# Reading an antibody interface on a CENP-V/GFA domain

The surface this antibody covered was a patch of strands, bordered by loops and a short helical turn, on a CENP-V/GFA domain-containing protein from Pseudomonadota. It was a highly charged patch, with arginines and acidic side chains scattered among a few hydrophobic residues. The binder was an Fv, a pair of variable domains called VH and VL. Every structure and binding outcome here was computed, and none was measured at the bench.

The target, possibly a single domain of a longer protein: MSDIYQGSCLCTAVRYELQTAPKAVSHCHCSQCRKGHGALFATYGSVPRGALRILEGADYLTEYPSSESVLRAFCARCGSSLFWSRSQGEFADWISVALATLDTPFTPQKHKHIHLDSAVHGYPHT

The starting design: VH: QVQLQQSGPELVRPGASVKMSCKASGYTFTDSRMHWVKQRPGQALEWIGMIITLVDDPTLNQKFRGKATLNVDKSSNTAYMQLSSLTSEDSAVYYCARKHWGVTYWGQGTTLTVSS VL: DIQMTQSPASLSASVGETVTITCRASENIDYYLTWYQQKQGKSPQLLVYNADRLLEGVPSRFSGSGSGTQFSLKINSLQPEDFGGYFCQHNRKSPYTFGGGTKLEVK

Co-folded model of the target and the binder:
Amino acid sequence: MSDIYQGSCLCTAVRYELQTAPKAVSHCHCSQCRKGHGALFATYGSVPRGALRILEGADYLTEYPSSESVLRAFCARCGSSLFWSRSQGEFADWISVALATLDTPFTPQKHKHIHLDSAVHGYPHT
Amino acid sequence: QVQLQQSGPELVRPGASVKMSCKASGYTFTDSRMHWVKQRPGQALEWIGMIITLVDDPTLNQKFRGKATLNVDKSSNTAYMQLSSLTSEDSAVYYCARKHWGVTYWGQGTTLTVSS
Amino acid sequence: DIQMTQSPASLSASVGETVTITCRASENIDYYLTWYQQKQGKSPQLLVYNADRLLEGVPSRFSGSGSGTQFSLKINSLQPEDFGGYFCQHNRKSPYTFGGGTKLEVK
């Protein structure tokens, strides 16, 4: 059984591969994640940077520096949010993948909600 | 098995246009992108452009703007390339190539000869 | 446009030798490099994509390496069927240009 996970943006211009299962799955309710995805929260899982390969459409990836050390990558053609990463610090060797963009089925063993103090009111999720 | 069947050889006069086809089989046509490549004898391959077949969205090498036009017909699983205002410099073998998750499969090529 | 400089343009070698072909990009292309083989009169055939990913079914004597601007295709213990043309291509950004090619000939 392969631990290869494939994902893509809405228009399929960007296609990527993860060579390991995502870890540290979280549902982030911070305002940047809500605004960046147009959603009540964003769900990420993380892999080592070397485990992510862009197989097609590298030139459609655009990065937005949403804070000093945070980069958010999205498809320039369709707007799909794909990756979150830090340029420096403890987690710089990791990259987080918006799990909703996976095409390969993946069910995390553990996951948690974070930044609930910024969550939109009135939606049960805990 | 993936197959890309390109249209047969073309002999055309300068100033004319030609439309080449690349019929795909053995895969879901809209799951891939189709590239077009020019090869003149003794010269490097030249990337002409590609088309994302799902959304019918072509991208051309600037060098081929006004020369090449890329289209697809999803109902017949066929990609097309039209070359216009032909000159002897357009005499070459032209390949279509399917790209799918980084892997490339090539057609057999179409030979174009531009001669008076 | 990103220019791909491939070297050598021609190479003579004997069966059983190990050879290396290189491509240099005019700017950083990360790992977005592909290697093809093309026999005389035939379509190109994929060998390696994303710099070091060997296509399934390609003999393990072929290997790709490199990142950034410098890339290599290595062929260990040449076999008679390995003689022919070799090309690199980048897919970092449009236009996806090719190297000038290497003709690998039997010595």
């Amino acid at each position: 059984m392969s631990d290869i996970y494939q994902g893509s943006c809405l228009c399929t211009a960007v296609r990527y591969e993860l060579q390991t299962a995502p870890k540290a799955v979280s549902h982030c309710h911070c305002s940047q994640c809500r605004k960046g995805h147009g959603a009540l929260f964003a769900t990420y899982g993380s892999v080592p940077r070397g485990a992510l390969r862009i197989l097609e459409g590298a030139d459609y990836l655009t990065e937005y520096p949403s804070s000093e050390s945070v980069l958010r990558a999205f498809c320039a053609r369709c707007g799909s949010s794909l990756f979150w990463s830090r340029s420096q610090g403890e987690f710089a060797d990791w990259i987080s993948v918006a799990l909703a963009t996976l095409d390969t089925p993946f069910t995390p063993q553990k996951h948690k909600h974070i930044h609930l103090d910024s969550a939109v009111h009135g939606y049960p999720h805990t | 098995q993936v197959q890309l069947q390109q249209s047969g050889p073309e002999l055309v006069r300068p100033g004319a246009s030609v439309k080449m086809s690349c019929k795909a089989s053995g895969y879901t046509f809209t799951d891939s992108r189709m590239h077009w490549v020019k090869q003149r004898p003794g010269q490097a391959l030249e990337w002409i452009g590609m088309i994302i077949t799902l959304v019918d969205d072509p991208t051309l090498n600037q060098k081929f703007r006004g020369k090449a036009t890329l289209n697809v017909d999803k109902s017949s699983n066929t990609a097309y390339m039209q070359l216009s205002s032909l000159t002897s410099e357009d005499s070459a073998v032209y390949y279509c190539a399917r790209k799918h998750w980084g892997v490339t499969y090539w057609g057999q090529g179409t030979t174009l000869t531009v001669s008076s | 446009d990103i220019q791909m400089t491939q070297s050598p343009a021609s190479l003579s070698a004997s069966v059983g030798e190990t050879v290396t072909i290189t491509c240099r990009a005019s700017e950083n292309i990360d790992y977005y490099l592909t290697w093809y083989q093309q026999k005389q009169g035939k379509s190109p055939q994929l060998l390696v994509y994303n710099a070091d990913r060997l296509l399934e079914g390609v003999p393990s004597r072929f290997s790709g390496s490199g990142s950034g601007t410098q890339f290599s295709l290595k062929i260990n213990s040449l076999q008679p069927e390995d003689f022919g043309g070799y090309f690199c291509q980048h897919n970092r950004k449009s236009p996806y240009t090719f190297g000038g090619g290497t003709k690998l000939e039997v010595k």

Numbering runs sequentially along each chain and follows no antibody scheme. Binder residues carry a VH or VL label, and unlabelled residues are the target's.

In the starting model, CDR-H3 lay across the target's strands, with VH Trp101 against Gln6, Gly7, Arg15 and Leu55 and the loop's backbone hydrogen-bonded to Glu56. CDR-H1 and CDR-H2 reached the loops holding Thr12, Ala13 and Arg77. The light chain covered the stretch from Arg53 to Asp59, along with Glu17. A script chose the substitutions, and each candidate was built on and compared with the best design so far, called the working design.

## 1. VH Trp101Tyr

Predicted affinity after VH Trp101Tyr stood about level with that of the working design. The tyrosine kept the tryptophan's contacts with Gln6, Arg15 and Leu55, as well as the backbone hydrogen bond to Glu56. It no longer reached Gly7, but it formed hydrogen bonds to Arg15 and Asp103, and VL Asn50 came to rest against Leu55.

A smaller ring with a hydroxyl seems to have traded some surface coverage for polar contacts at roughly even value. The working design kept its tryptophan.

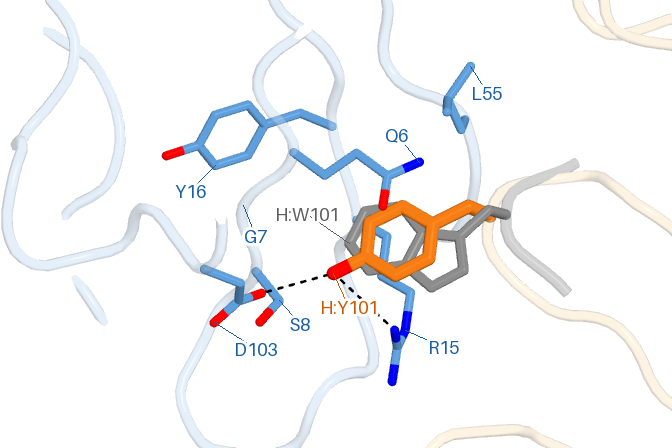
VH Trp101Tyr with target Gln6, Gly7, Arg15, Leu55 and Asp103, showing the old side chain in gray, the new one in orange and target residues in blue. In every panel, a dashed line is a polar contact in that particular model; only those that persist from model to model count as bonds in the text.

## 2. VH His100Ile

Versus the working design, the VH His100Ile variant was predicted to be the weaker binder. The histidine in CDR-H3 had contributed a backbone hydrogen bond to Glu56. Isoleucine preserved it and added a contact with Arg15, while VH Arg33 lost its packing against Glu56 and its proximity to Arg15.

Those changes gave no clear cause. One possibility is that a branched aliphatic side chain suited this charged neighbourhood less well than a flat, polar ring. The substitution was dropped.

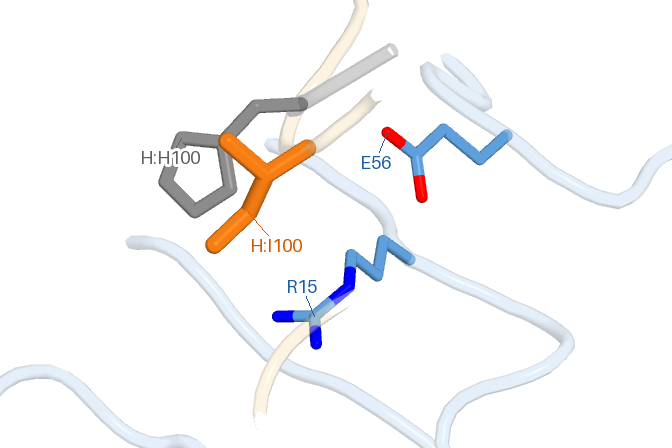
VH His100Ile beside target Arg15 and Glu56.

## 3. VH Trp101Asn

Should the binder carry VH Trp101Asn, the prediction ran, its affinity would hold roughly steady. The much smaller asparagine gave up Gly7 and Arg15, but it still touched Gln6 and Leu55, kept the backbone bond to Glu56 and added a hydrogen bond to Gln6. Elsewhere, VH Leu54 met Cys11. VH Arg33 lost its bond to the Thr12 backbone, its packing against Glu56 and its closeness to Arg15.

A large ring was apparently not essential here, perhaps because a neutral amide could pair with the polar rim of the site. With no gain, the working design stayed as it was.

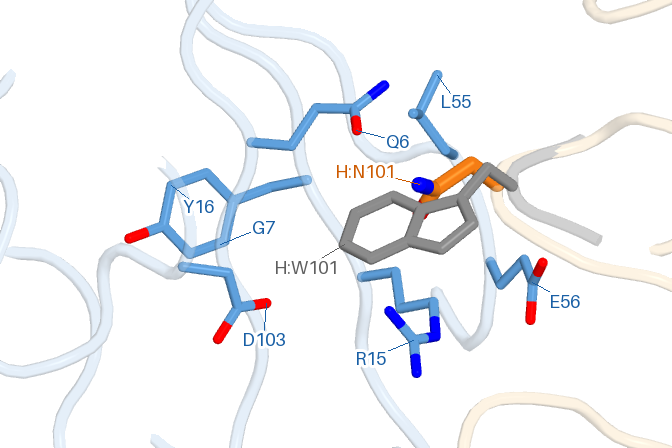
VH Trp101Asn among target Gln6, Gly7, Arg15, Leu55 and Glu56.

## 4. VH Trp101Leu

Against the working design, VH Trp101Leu was predicted to leave the antibody a far poorer binder. The modelled complex was too uncertain to trust, so there were no new contacts to compare with the tryptophan's.

Size alone seems an unlikely explanation, since the similarly sized asparagine had been tolerated. Unlike tryptophan, tyrosine and asparagine, leucine has no side-chain group that can hydrogen-bond, which may matter among Gln6, Arg15 and Asp103. That remained a guess, and the candidate was discarded.

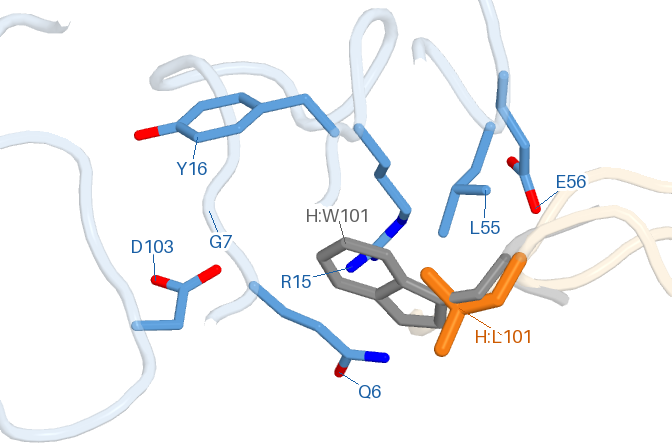
VH Trp101Leu with target Gln6, Arg15, Leu55 and Asp103.

## 5. VH Trp101Asp

The verdict on VH Trp101Asp was diminished predicted affinity relative to the working design. Aspartate formed a salt bridge with Arg15, stayed against Leu55 and kept the backbone bond to Glu56, but it lost Gln6 and Gly7. VH Leu54 again met Cys11, and VH Arg33 was no longer close to Arg15.

Aspartate and asparagine are nearly the same shape, so their different outcomes pointed to charge. The salt bridge may not have repaid the cost of stripping water from a carboxylate beside Leu55, with the acidic Glu56 and Asp103 nearby. Tryptophan stayed.

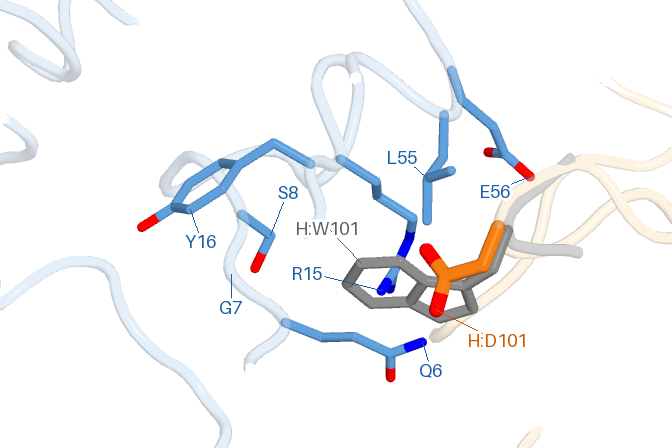
VH Trp101Asp near target Gln6, Arg15, Leu55 and Glu56.

## 6. VL Asn91Tyr

After VL Asn91Tyr, computed affinity remained on a par with that of the working design. The asparagine in CDR-L3 had only grazed Leu55 and Ala58, and the tyrosine made similarly faint contact with Ile54 and Leu55. The extra bulk found no firm partner, which probably explains why it made little difference. It was not adopted.

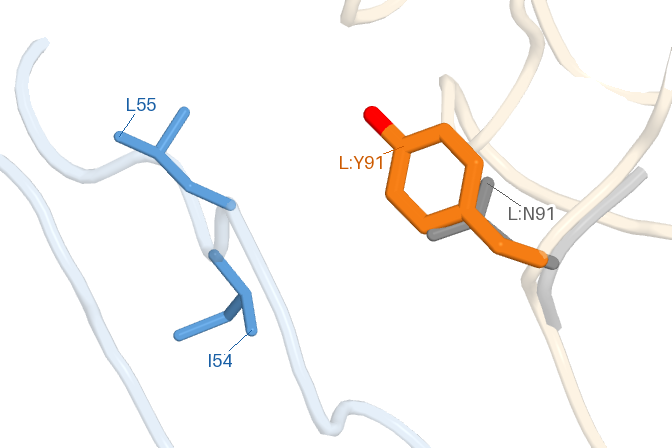
VL Asn91Tyr next to target Ile54 and Leu55.

## 7. VL Tyr31Trp

Compared with the working design, the VL Tyr31Trp variant was expected to bind more weakly. The tyrosine in CDR-L1 had rested against the target's Arg53 and hydrogen-bonded to the backbone of Ile54. Tryptophan kept the arginine contact but lost the bond.

An exposed strand backbone needs a precisely placed partner, and the larger ring apparently could not supply one. The tyrosine was retained.

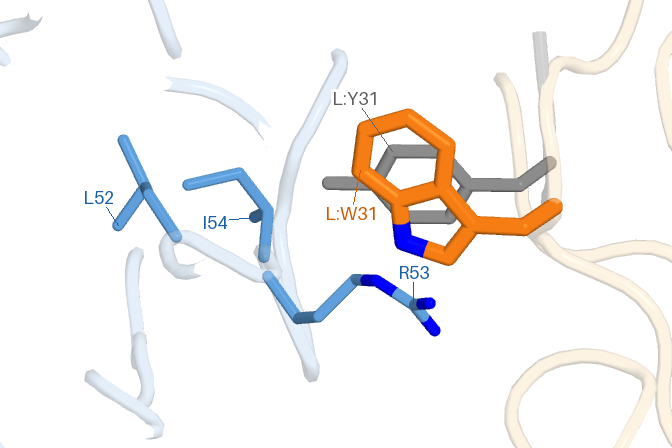
VL Tyr31Trp alongside target Leu52, Arg53 and Ile54.

## 8. VL Tyr32Val

With VL Tyr32Val in the binder, affinity was predicted to fall below that of the working design. The tyrosine had lain against Ile54 and Ala58, whereas the short valine merely brushed Ile54 and Leu55. VL Tyr96 also lost its packing against Asp59.

VL Arg92 gained a contact with Ala58 and VH His100 a hydrogen bond to Arg15, but these evidently did not compensate. The ring's reach across this small hydrophobic patch seemed to matter, and valine was left behind.

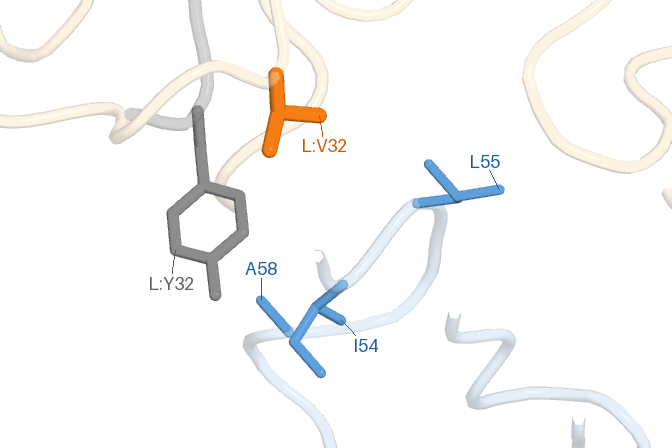
VL Tyr32Val facing target Ile54, Leu55 and Ala58.

## 9. VL Tyr96Trp

Set against the working design, VL Tyr96Trp made for a poorer binder in the prediction. The tyrosine in CDR-L3 had both leaned on Asp59 and hydrogen-bonded to it, while tryptophan was left with only a glancing contact. The candidate did gain contacts between VH Ile52 and Arg77 and between VH His100 and Arg15.

A tyrosine hydroxyl is a good donor to a carboxylate, and losing that pairing probably outweighed the gains. The working design was unchanged.

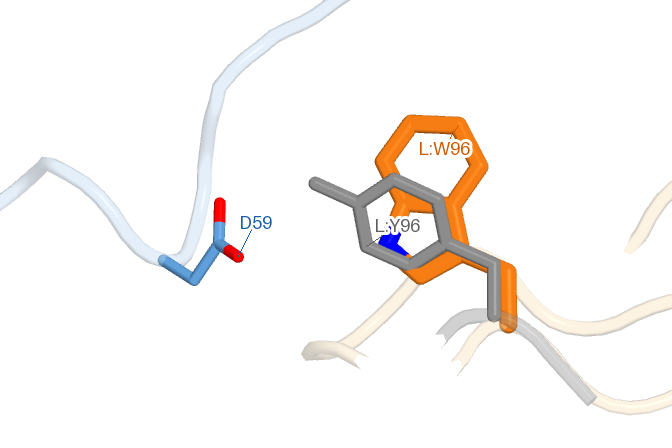
VL Tyr96Trp beside target Asp59.

## 10. VH Trp101Arg

For VH Trp101Arg, the computed result was reduced affinity versus the working design. Arginine preserved the contacts with Gln6, Arg15 and Leu55 and the backbone bond to Glu56, though it lost Gly7. It formed a salt bridge with Asp103, but also brought its positive charge close to Arg15.

Both charges had now fared worse here despite making salt bridges. In a site flanked by Arg15 and Asp103, a charge attracted to one neighbour is plausibly repelled by the other. Arginine was not kept.

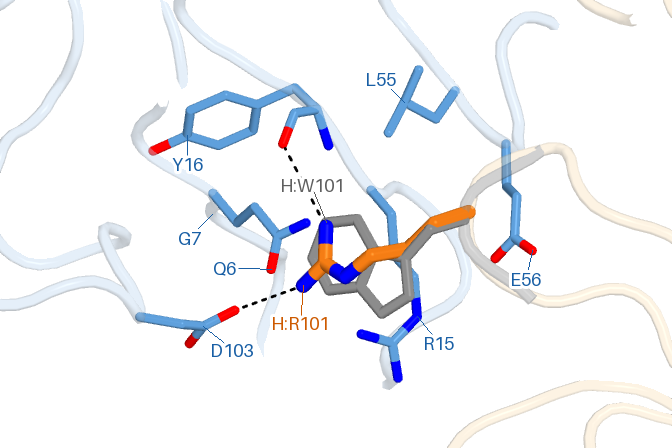
VH Trp101Arg among target Gln6, Arg15, Leu55 and Asp103.

## 11. VH Arg33Lys

Modelled affinity after VH Arg33Lys stood above that of the working design. Like the arginine, this CDR-H1 lysine hydrogen-bonded to the backbone of Thr12 and Ala13, touched Ala13, formed a salt bridge with Glu56 and sat near the like-charged Arg15. It no longer packed against Glu56, and VH His100 lost its backbone bond to that residue.

The contacts alone did not explain the improvement. A compact ammonium group may simply have fitted between the loop backbone and the glutamate more comfortably than a broad guanidinium. This candidate became the working design.

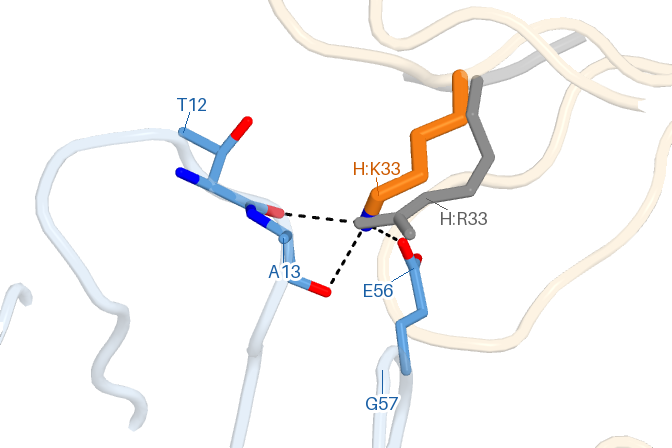
VH Arg33Lys with target Thr12, Ala13 and Glu56.

## 12. VH Trp101Tyr with VH Lys33

Versus the new working design, the VH Trp101Tyr variant was predicted to be an about equally good binder. Tyrosine again gave up Gly7, held on to Gln6, Arg15, Leu55 and the backbone bond to Glu56, and added hydrogen bonds to Arg15 and Asp103. VH His100 also recovered its backbone bond to Glu56.

The same result with either residue at VH 33 supported the idea that these two rings were near equivalents here. The working design kept VH Lys33 and VH Trp101.

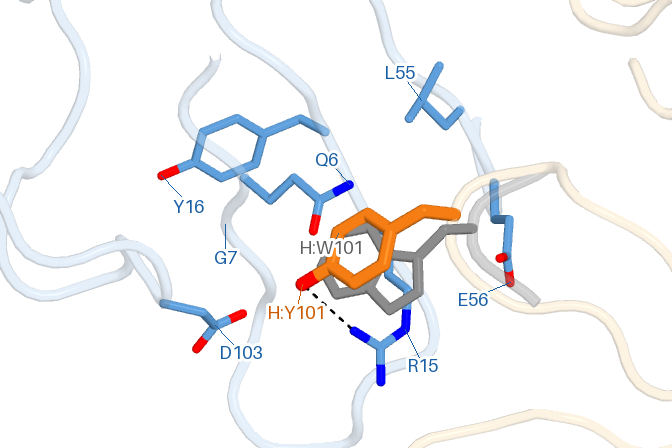
VH Trp101Tyr with target Gln6, Gly7, Arg15, Glu56 and Asp103.

## 13. VH His100Tyr

If the binder carried VH His100Tyr, its affinity was expected to stay near that of the working design. The histidine now made only light contact with Arg15 and Glu56, and the tyrosine did likewise. Farther away, VH Thr59 gained a hydrogen bond to Arg77.

Together with the isoleucine result, this suggested that a polar ring suited the position, although the two were tried on different backgrounds. Histidine remained.

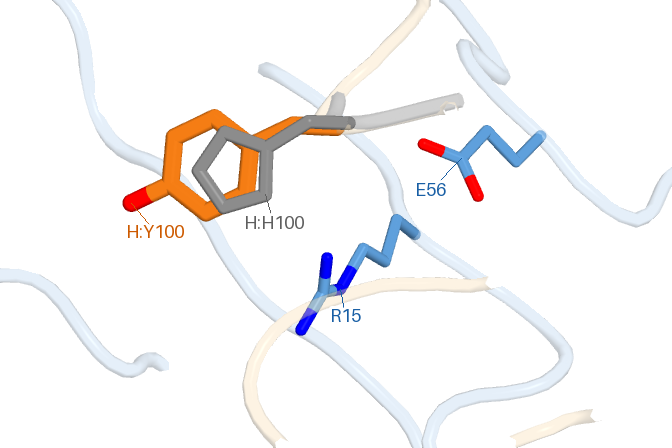
VH His100Tyr near target Arg15 and Glu56.

## 14. VH Lys99Arg

Relative to the working design, VH Lys99Arg was predicted to leave binding essentially unchanged. Both side chains lay against Glu56 from the base of CDR-H3. VH His100 regained its backbone bond to Glu56, while VL Asn50 lost its backbone bond to the target's Arg53.

Either long, basic side chain seemed adequate beside the glutamate, and the substitution was not carried forward.

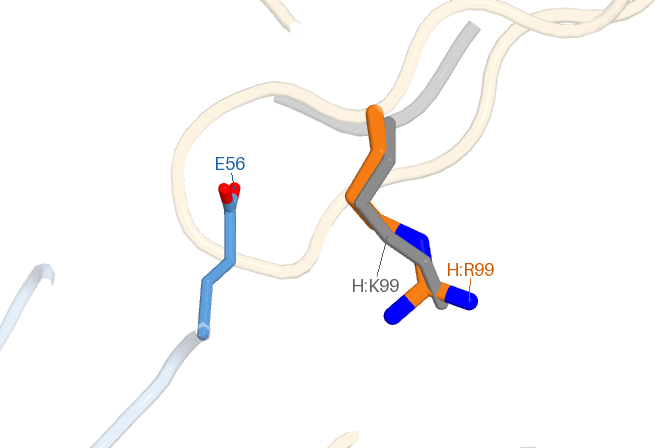
VH Lys99Arg against target Glu56.

## 15. VH Thr53Val

The outcome for VH Thr53Val was improved predicted affinity over the working design. Neither the threonine nor the valine made steady contact with the target, so direct contacts could not account for it.

Valine has nearly the shape of threonine, with a methyl in place of the hydroxyl. It may have helped settle CDR-H2, where the neighbouring VH Ile52, VH Val55 and VH Asp57 did touch the target. The substitution was kept.

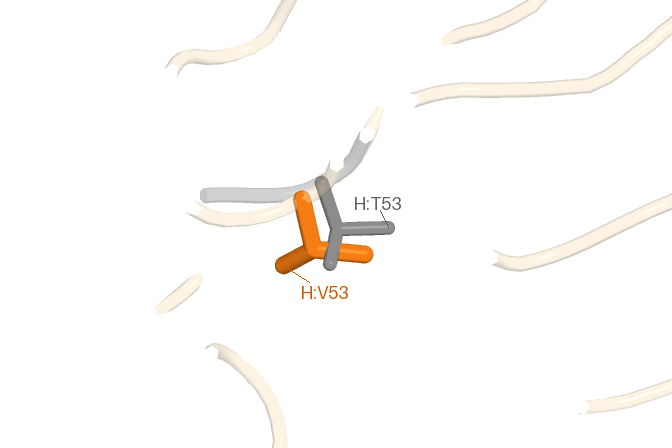
Close-up of VH Thr53Val, with no target residue near enough to be drawn.

## The final design

The best design overall carried VH Arg33Lys + VH Thr53Val and was predicted to bind far better than the starting design.

Its sequence: VH: QVQLQQSGPELVRPGASVKMSCKASGYTFTDSKMHWVKQRPGQALEWIGMIIVLVDDPTLNQKFRGKATLNVDKSSNTAYMQLSSLTSEDSAVYYCARKHWGVTYWGQGTTLTVSS VL: DIQMTQSPASLSASVGETVTITCRASENIDYYLTWYQQKQGKSPQLLVYNADRLLEGVPSRFSGSGSGTQFSLKINSLQPEDFGGYFCQHNRKSPYTFGGGTKLEVK

Its interface was modelled with confidence and preserved most of the original contacts. Compared with the start, VH Met50 now lay against Tyr60, VH Thr59 hydrogen-bonded to that same tyrosine, VH Val55 reached Cys11, and VL Asn50 bonded to the Ile54 backbone.

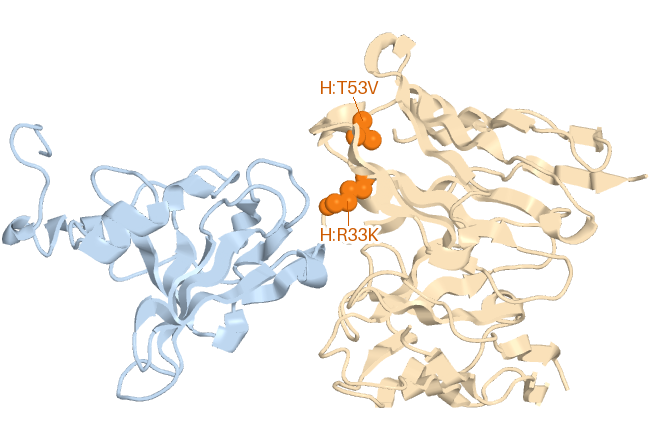
The whole final complex, with the target in pale blue, the binder in pale orange and the side chains that differ from the start as orange spheres.

## What this target wants from a binder

Around Glu56, the predictions favored backbone hydrogen bonds from VH 101 and VH Gly102, with basic side chains close by. Lysine was preferred to arginine at VH 33, where it also bound the Thr12 and Ala13 backbone, while either served at VH 99. VH 101 did best with a neutral side chain able to hydrogen-bond: tryptophan, tyrosine or asparagine. VH 100 accepted histidine or tyrosine, and valine was favored over threonine at VH 53, just off the interface.

On the light chain, the predictions favored tyrosine at VL 31 for the Ile54 backbone, at VL 32 for Ile54 and Ala58, and at VL 96 for Asp59. VL 91 took asparagine or tyrosine equally well. Salt bridges from VH Asp57 to Arg77, VL Asp52 to the target's Arg53 and VL Arg53 to Glu17 were present in both the starting and final models, though no candidate tested them.

The predictions argued against a charge of either sign at VH 101, and most strongly against leucine there. They also disfavored isoleucine at VH 100, valine at VL 32, and tryptophan in place of the hydrogen-bonding tyrosines at VL 31 and VL 96.